The surface that the binder covered was built mostly from helices, with a stretch of strand at one side, and it mixed leucine, valine and phenylalanine side chains with scattered charged groups. It belonged to a putative transcriptional regulator from Paucilactobacillus. The binder was a three-helix miniprotein of 74 residues.

Target sequence: MEKIPEEFKGLLGKPELQLGIGDVAAVTGVSQSQLRYWESKNYINSIKNDENKNRKYSLKTVVEVHLIKDYLDEGFTLPASVKKMQQRKEFLSFLRKVVVDRFEELTQVDGQPAIDLGPLDGQPMQHIFAILAGQEIILRLLPAK

Starting binder sequence: EKITGEQVFDELEIIRDFLHVAFKYAIKKGIATEEDYKEAKEYFSKKFYNYLKNPKDTSVFDDFEKLVKKLFSN

Co-folded model of the target and the binder:
Amino acid sequence: MEKIPEEFKGLLGKPELQLGIGDVAAVTGVSQSQLRYWESKNYINSIKNDENKNRKYSLKTVVEVHLIKDYLDEGFTLPASVKKMQQRKEFLSFLRKVVVDRFEELTQVDGQPAIDLGPLDGQPMQHIFAILAGQEIILRLLPAK
Amino acid sequence: EKITGEQVFDELEIIRDFLHVAFKYAIKKGIATEEDYKEAKEYFSKKFYNYLKNPKDTSVFDDFEKLVKKLFSN
Repeated sequence: MEKIPEEFKGLLGKPELQLGIGDVAAVTGVSQSQLRYWESKNYINSIKNDENKNRKYSLKTVVEVHLIKDYLDEGFTLPASVKKMQQRKEFLSFLRKVVVDRFEELTQVDGQPAIDLGPLDGQPMQHIFAILAGQEIILRLLPAK
Repeated sequence: EKITGEQVFDELEIIRDFLHVAFKYAIKKGIATEEDYKEAKEYFSKKFYNYLKNPKDTSVFDDFEKLVKKLFSN
């Protein structure tokens, strides 16, 4: 089913899901001149487009601009705000590693929604399950299915 | 066909982060309320969960695209 994954990657990268500089400025409250300056400093990047004289930005870049603006509004300098945005991305990259490495399956345990987080180190037949029990997550070590 | 942890994280991250940006903007402009943002988060969370259970149900991405287009159709 390689079509389904490619189709959804294409959807998120489609031109209609890219924003012009004016739209980014409106959504984030960062002026177009500030956006051009931030790009010239490599704090953010536009999408390369050989036929388009106007800059386009991915949704990820819009989120980056938004984060920098939030830190500026808290009183940080621009370089410090960019560093804080980058540190958030680094932390999210670590969380991504956890999810990539540990997420095996969405399943159920005793009728409750659960995630199979894979084997406990040294116990390949025993998996850790994160179980949604009411409003709480509990962990159980259970046989691999 | 199973959804990978990479797909779960990357696809959910962009939807969640953009919802945050989009609704902050809409609330600032008086177009939406904090309650609208809460309802949108719940809506997309439930639809994304349905996608994880049945990857053939891709409606979460269609709905997300509609939201993006609506915000920038003006």

Each candidate carried one binder mutation and was compared with the parent sequence, meaning the best design up to that point. All structures and outcomes described here were computed predictions, and none was measured in an experiment.

The first candidate carried Glu6→Tyr in helix 1, where the glutamate rested against the target's Val100. Predicted affinity decreased, and the starting design remained the parent. The complex could not be modelled with confidence, so no contacts could be assigned to the tyrosine. Loss of a negative charge near the target's Arg96 was one possible cause.

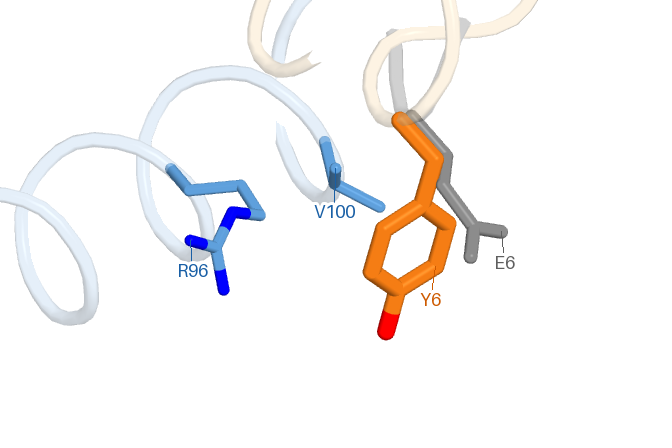
Glu6→Tyr beside target Arg96 and Val100, with the old side chain in gray, the new one in orange and target residues in blue. Dashes in these pictures mark polar contacts in a single prediction; some don't hold up in repeat predictions, and the text doesn't count them.

Farther along helix 1, Lys28→Arg replaced a lysine that had no consistent contact with the target. Predicted affinity increased, and the mutation was carried forward. The arginine hydrogen-bonded to the backbone of the target's Ala26 and Val27, while binder His20 gained contact with target Val63. A guanidinium group spreads its hydrogen-bond donors over a flat surface, which probably suited the backbone carbonyls better than the lysine amine did.

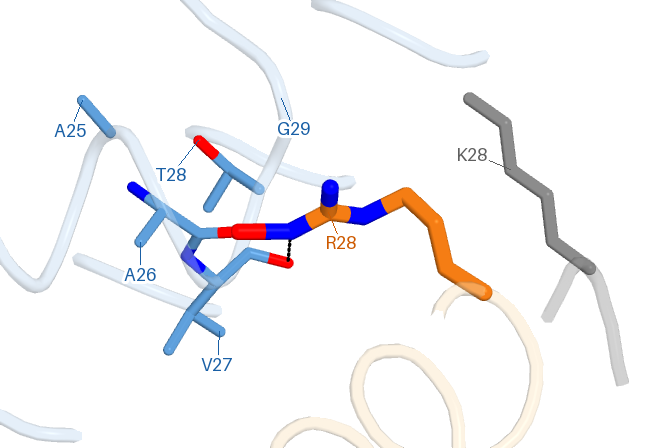
Lys28→Arg with the target segment from Ala25 to Gly29.

Phe9→Trp enlarged a helix 1 ring that lay against the target's Leu95, Arg96 and Val99. This candidate showed an increase in predicted affinity and became the parent sequence. Tryptophan kept those partners and also reached target Leu92, although binder Glu6 lost its contact with Val100. The broader indole presumably covered more of the nonpolar face of this target helix.

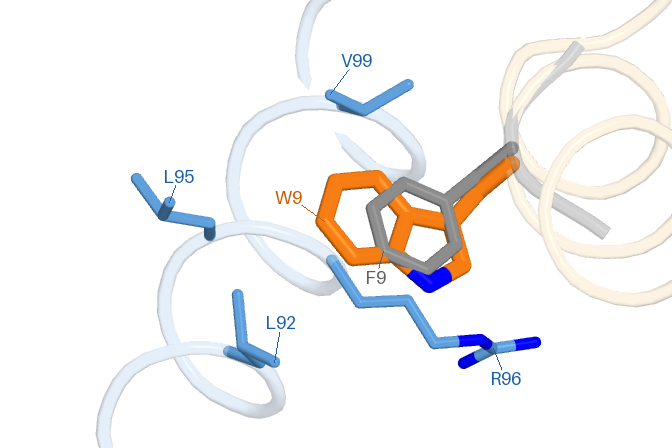
Phe9→Trp among target Leu92, Leu95, Arg96 and Val99.

In the middle of helix 1, Phe18→Leu removed a ring that touched the target's Leu17 and Leu59. Predicted affinity was essentially unchanged, and phenylalanine stayed. Leucine held only Leu59, and the binder shifted, gaining contacts such as its Val21 with target His66 and losing others such as its Val8 with target Val99. These exchanges may have roughly cancelled.

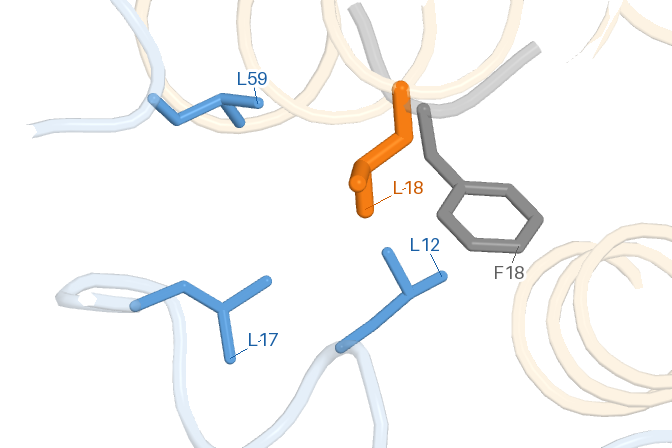
Phe18→Leu near target Leu12, Leu17 and Leu59.

The same substitution in helix 3, Phe64→Leu, altered a side chain packed against the target's Phe8 and Leu11. Predicted affinity rose, and Leu64 joined Arg28 and Trp9 in the parent sequence. The leucine only grazed Phe8. Elsewhere, binder Val21 and Phe72 gained contact with target His66 and Val27, respectively, while binder Val8 and Lys53 parted from Val99 and Leu106. The smaller residue may have let its neighbours settle better, since its own contacts did not explain the gain.

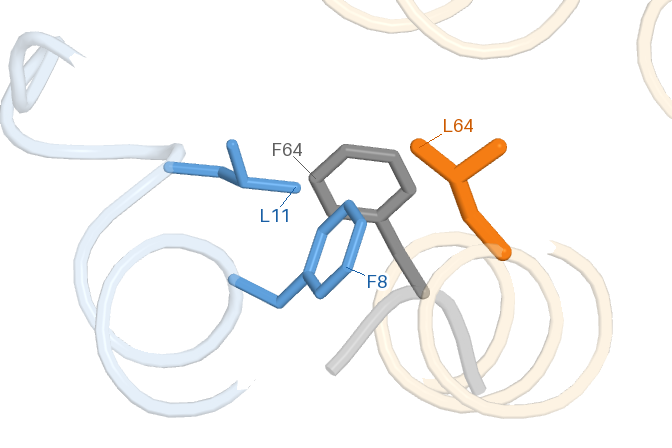
Phe64→Leu alongside target Phe8 and Leu11.

Glu6→Val changed a glutamate that, in the current parent, formed a salt bridge with the target's Arg96. The result was a decrease in predicted affinity, and the mutation was dropped. Valine lay against target Val100, but the binder moved, and several contacts disappeared, including that of its Phe72 with target Val27. Both valine and tyrosine lacked the carboxylate, which suggested that charge was worth more here than nonpolar surface.

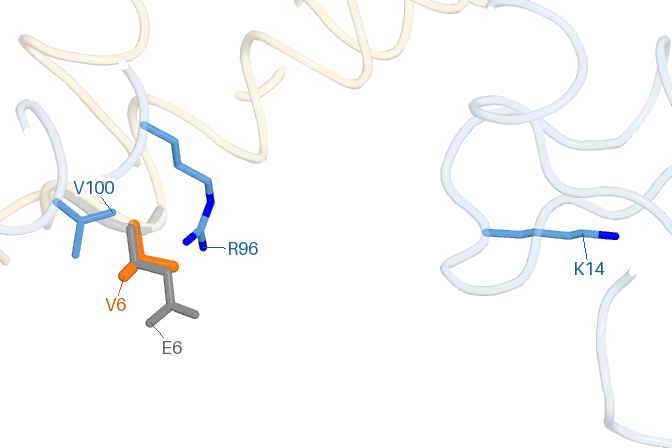
Glu6→Val with target Lys14, Arg96 and Val100.

In helix 2, Leu52→His replaced a leucine that only brushed the target's Leu106. Predicted affinity decreased sharply, so leucine was retained. Histidine touched Leu106 just as lightly, but binder Trp9 lost target Leu92 and binder Asp10 lost its salt bridge to Arg96, although other contacts formed. The local contact did not account for so large an effect; a polar ring may have disturbed the binder's own packing.

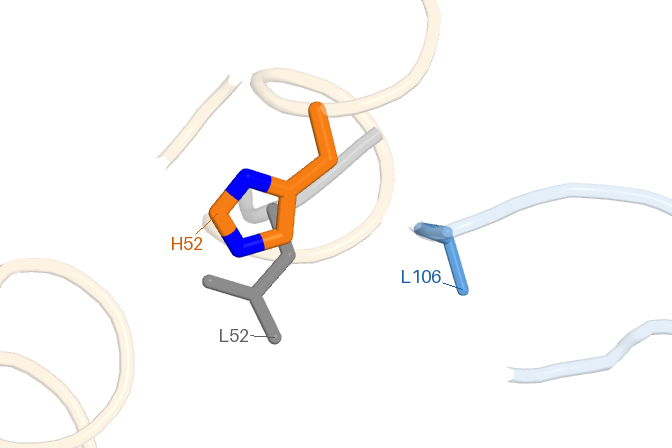
Leu52→His next to target Leu106.

Trp9→Arg exchanged the indole that spanned the target's Leu92, Leu95, Arg96 and Val99 for a flexible, charged side chain. A large decrease in predicted affinity followed, and the parent stood. No reliable binding arrangement emerged for this candidate. Arginine probably covered the nonpolar patch less well than either aromatic residue, and it would have brought a positive charge close to Arg96.

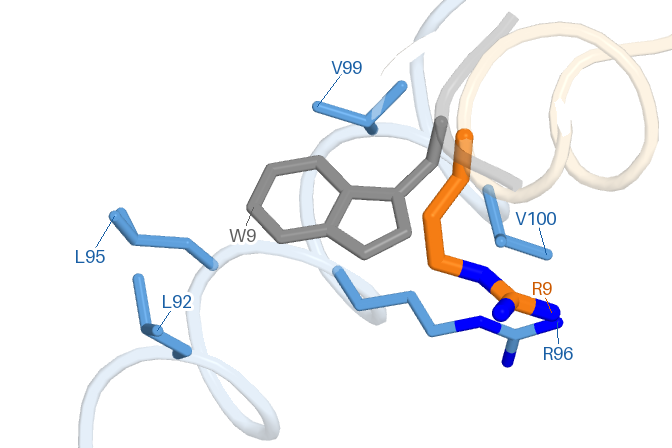
Trp9→Arg, with the variant laid onto the parent's pose, beside target Leu92, Leu95, Arg96, Val99 and Val100.

Near the end of helix 3, Phe72→Leu shortened a residue in contact with the target's Ile4 and Val27. Predicted affinity held about level, and the mutation was not adopted. Leucine kept Ile4 and gave up Val27, which implied that the extra reach of the ring contributed little.

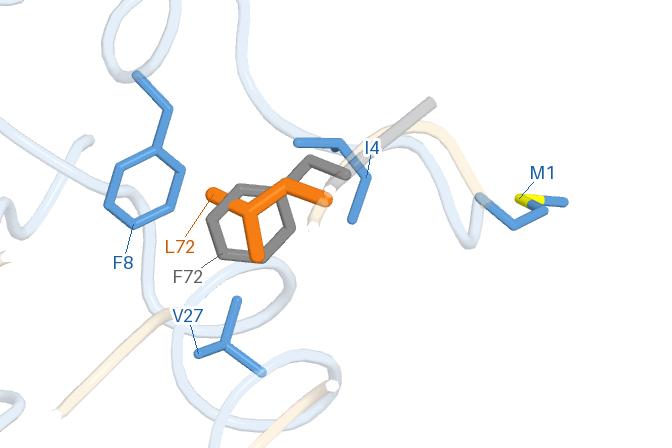
Phe72→Leu among target Met1, Ile4, Phe8 and Val27.

Asp17→Asn neutralized a helix 1 side chain that lay against the target's Leu59 and Val63. There was no appreciable change in predicted affinity, and aspartate remained. Asparagine kept both partners, although binder Glu11 lost touch with target Leu12. The two side chains were nearly alike in shape, which seemed to matter more here than charge.

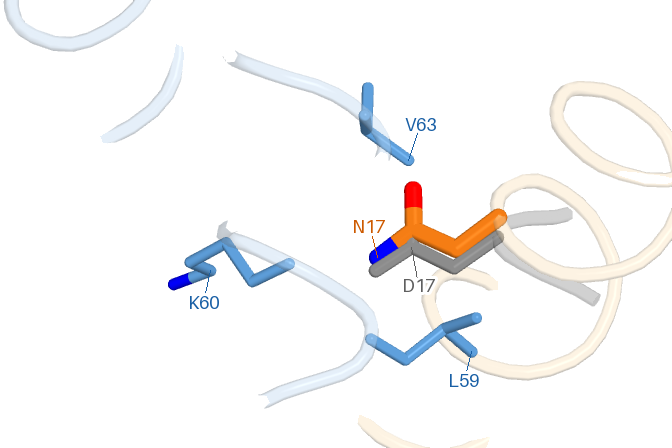
Asp17→Asn facing target Leu59, Lys60 and Val63.

Arg28→Val put a short, branched residue where arginine had hydrogen-bonded to the backbone of the target's Ala26 and Val27. Predicted affinity fell, and arginine was kept. Valine made a packing contact with Ala26, and the binder repositioned, gaining some contacts but losing others, including that of its Val21 with target His66. As with the original lysine, the absence of the backbone hydrogen bonds was the likely disadvantage.

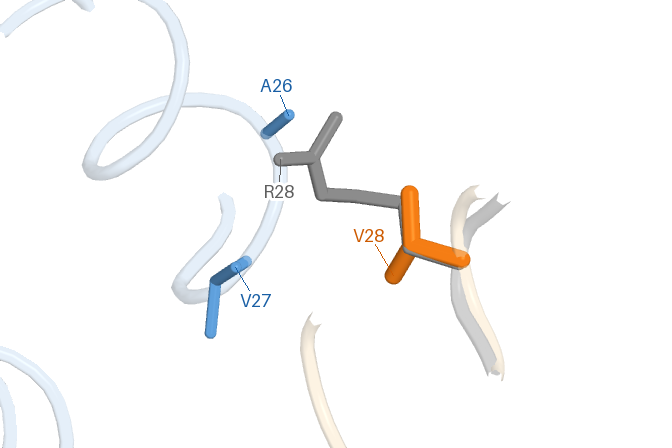
Arg28→Val at target Ala26 and Val27, with the parent binder laid onto the new pose.

Early in helix 1, Gly5→Tyr added a ring where glycine had only skimmed the target's Val99, Val100 and Phe103. This lowered predicted affinity, and the candidate was set aside. Tyrosine packed against Phe103, but the binder shifted: its Val8 lost that same partner, its Trp9 lost Leu92, and its Glu6 lost the salt bridge to Arg96. There was apparently too little room for the ring without displacing neighbouring interactions.

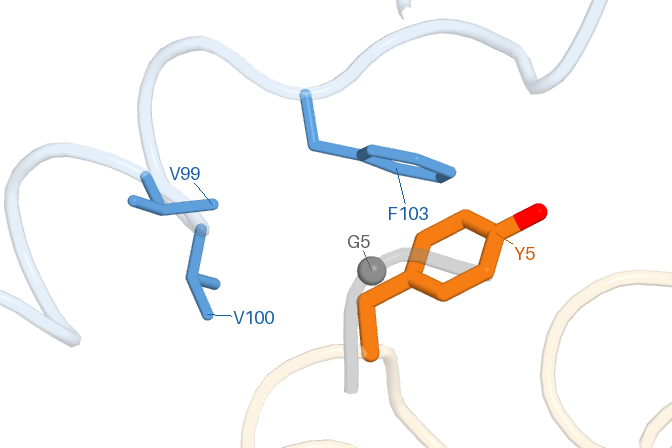
Gly5→Tyr opposite target Val99, Val100 and Phe103.

Tyr51→Ala truncated a helix 2 residue that made no persistent contact with the target. Predicted affinity decreased steeply, and the parent sequence was retained. Alanine had no regular partner either, yet binder Glu11, Glu65 and Phe72 lost their respective contacts with target Leu12, Phe8 and Val27, while binder Val68 picked up Leu12. The effect appeared indirect, perhaps because the tyrosine helped hold the binder's helices in position.

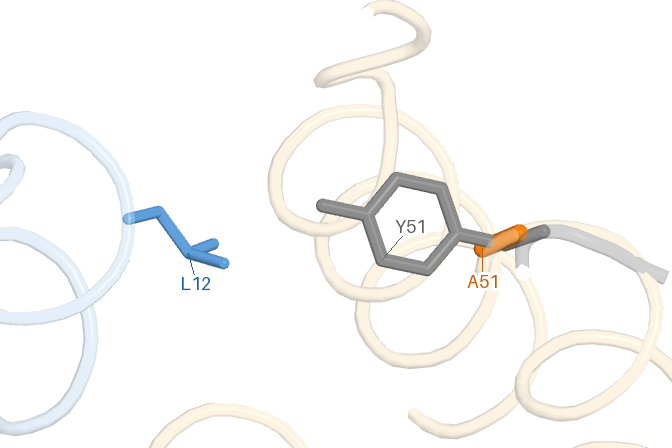
Tyr51→Ala shown with target Leu12.

Val21→Gln introduced a longer, polar side chain where helix 1 met the target's Leu59, Val62 and His66. The candidate had far lower predicted affinity and was not carried forward. Glutamine kept those neighbours and added target Val63, which binder His20 no longer touched. Placing an amide in largely nonpolar surroundings probably cost more in lost hydration than the added contact returned.

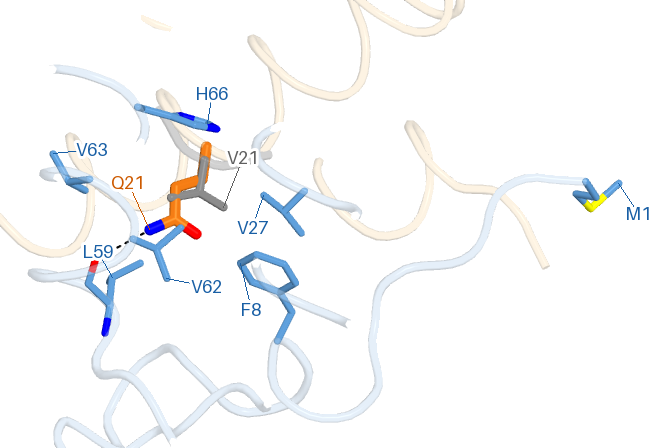
Val21→Gln amid target residues including Leu59, Val62, Val63 and His66.

Phe18→Lys replaced a ring that by then sat among the target's Phe8, Leu11, Leu17 and Leu59. Predicted affinity decreased, leaving the parent as it was. Lysine hydrogen-bonded to the backbone of Leu11, but the ring's packing was gone and the binder moved. Since leucine had been tolerated in an earlier parent, this site seemed to need hydrophobic character more than aromaticity.

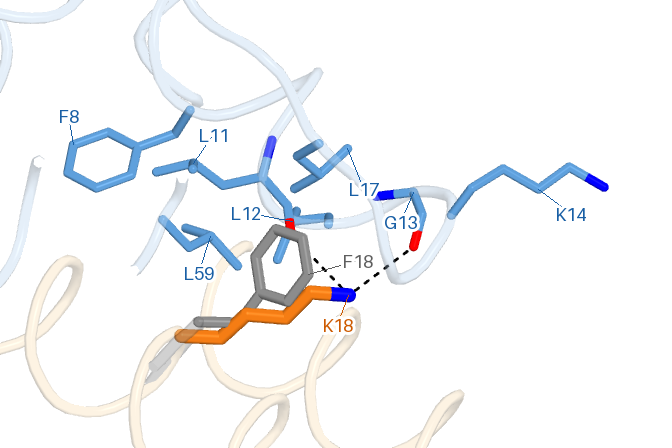
Phe18→Lys with target residues including Phe8, Leu11, Leu17 and Leu59.

In helix 3, Lys69→Ala removed a charged side chain with no stable partner on the target. Predicted affinity stayed about the same, and lysine was kept. Alanine lightly touched target Ile4, and binder Leu64 gained contact with target Leu11. The position appeared to contribute little with either residue.

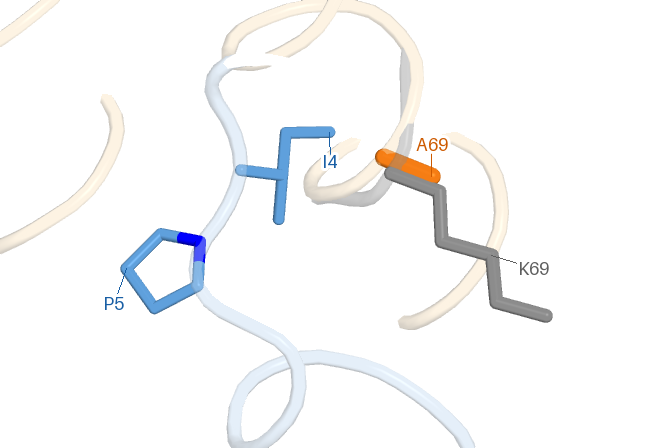
Lys69→Ala near target Ile4 and Pro5.

The best design overall combined Lys28→Arg, Phe9→Trp and Phe64→Leu. Its predicted affinity was far higher than that of the starting design, and its interface was modelled with confidence.

Final binder sequence: EKITGEQVWDELEIIRDFLHVAFKYAIRKGIATEEDYKEAKEYFSKKFYNYLKNPKDTSVFDDLEKLVKKLFSN

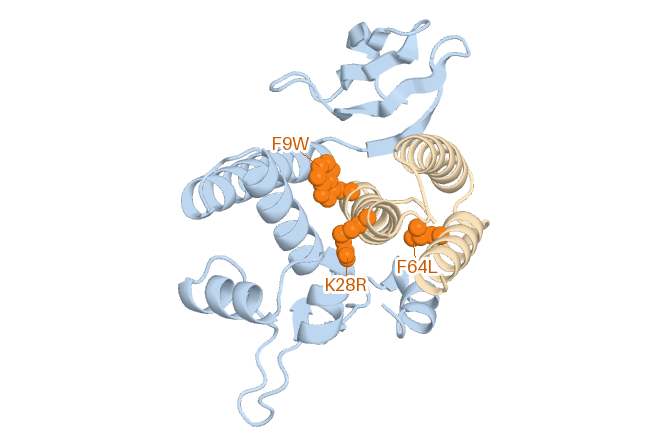
The whole final complex, with the target in pale blue, the binder in pale orange and the side chains that differ from the start as orange spheres.

The predictions favored an interface carried mainly by nonpolar residues along binder helix 1. Position 9 did best with a large aromatic ring against the target's Leu92, Leu95, Arg96 and Val99. Position 18 suited a hydrophobic residue near target Leu59, and position 21 a compact valine beside target Val62 and His66. Polar interactions flanked this stretch, with glutamate at position 6 pairing with target Arg96 and arginine at position 28 reaching the backbone of target Ala26 and Val27. In helix 3, leucine was preferred to phenylalanine at position 64, while binder positions 17, 69 and 72 tolerated the substitutions tried.

The predictions disfavored positive charge at binder positions 9 and 18, a longer polar residue at 21, a bulky ring in place of Gly5, and removal of the charged groups at 6 and 28. They also strongly favored keeping the binder's Tyr51 and Leu52, which had little or no contact with the target but probably supported the helices that covered it.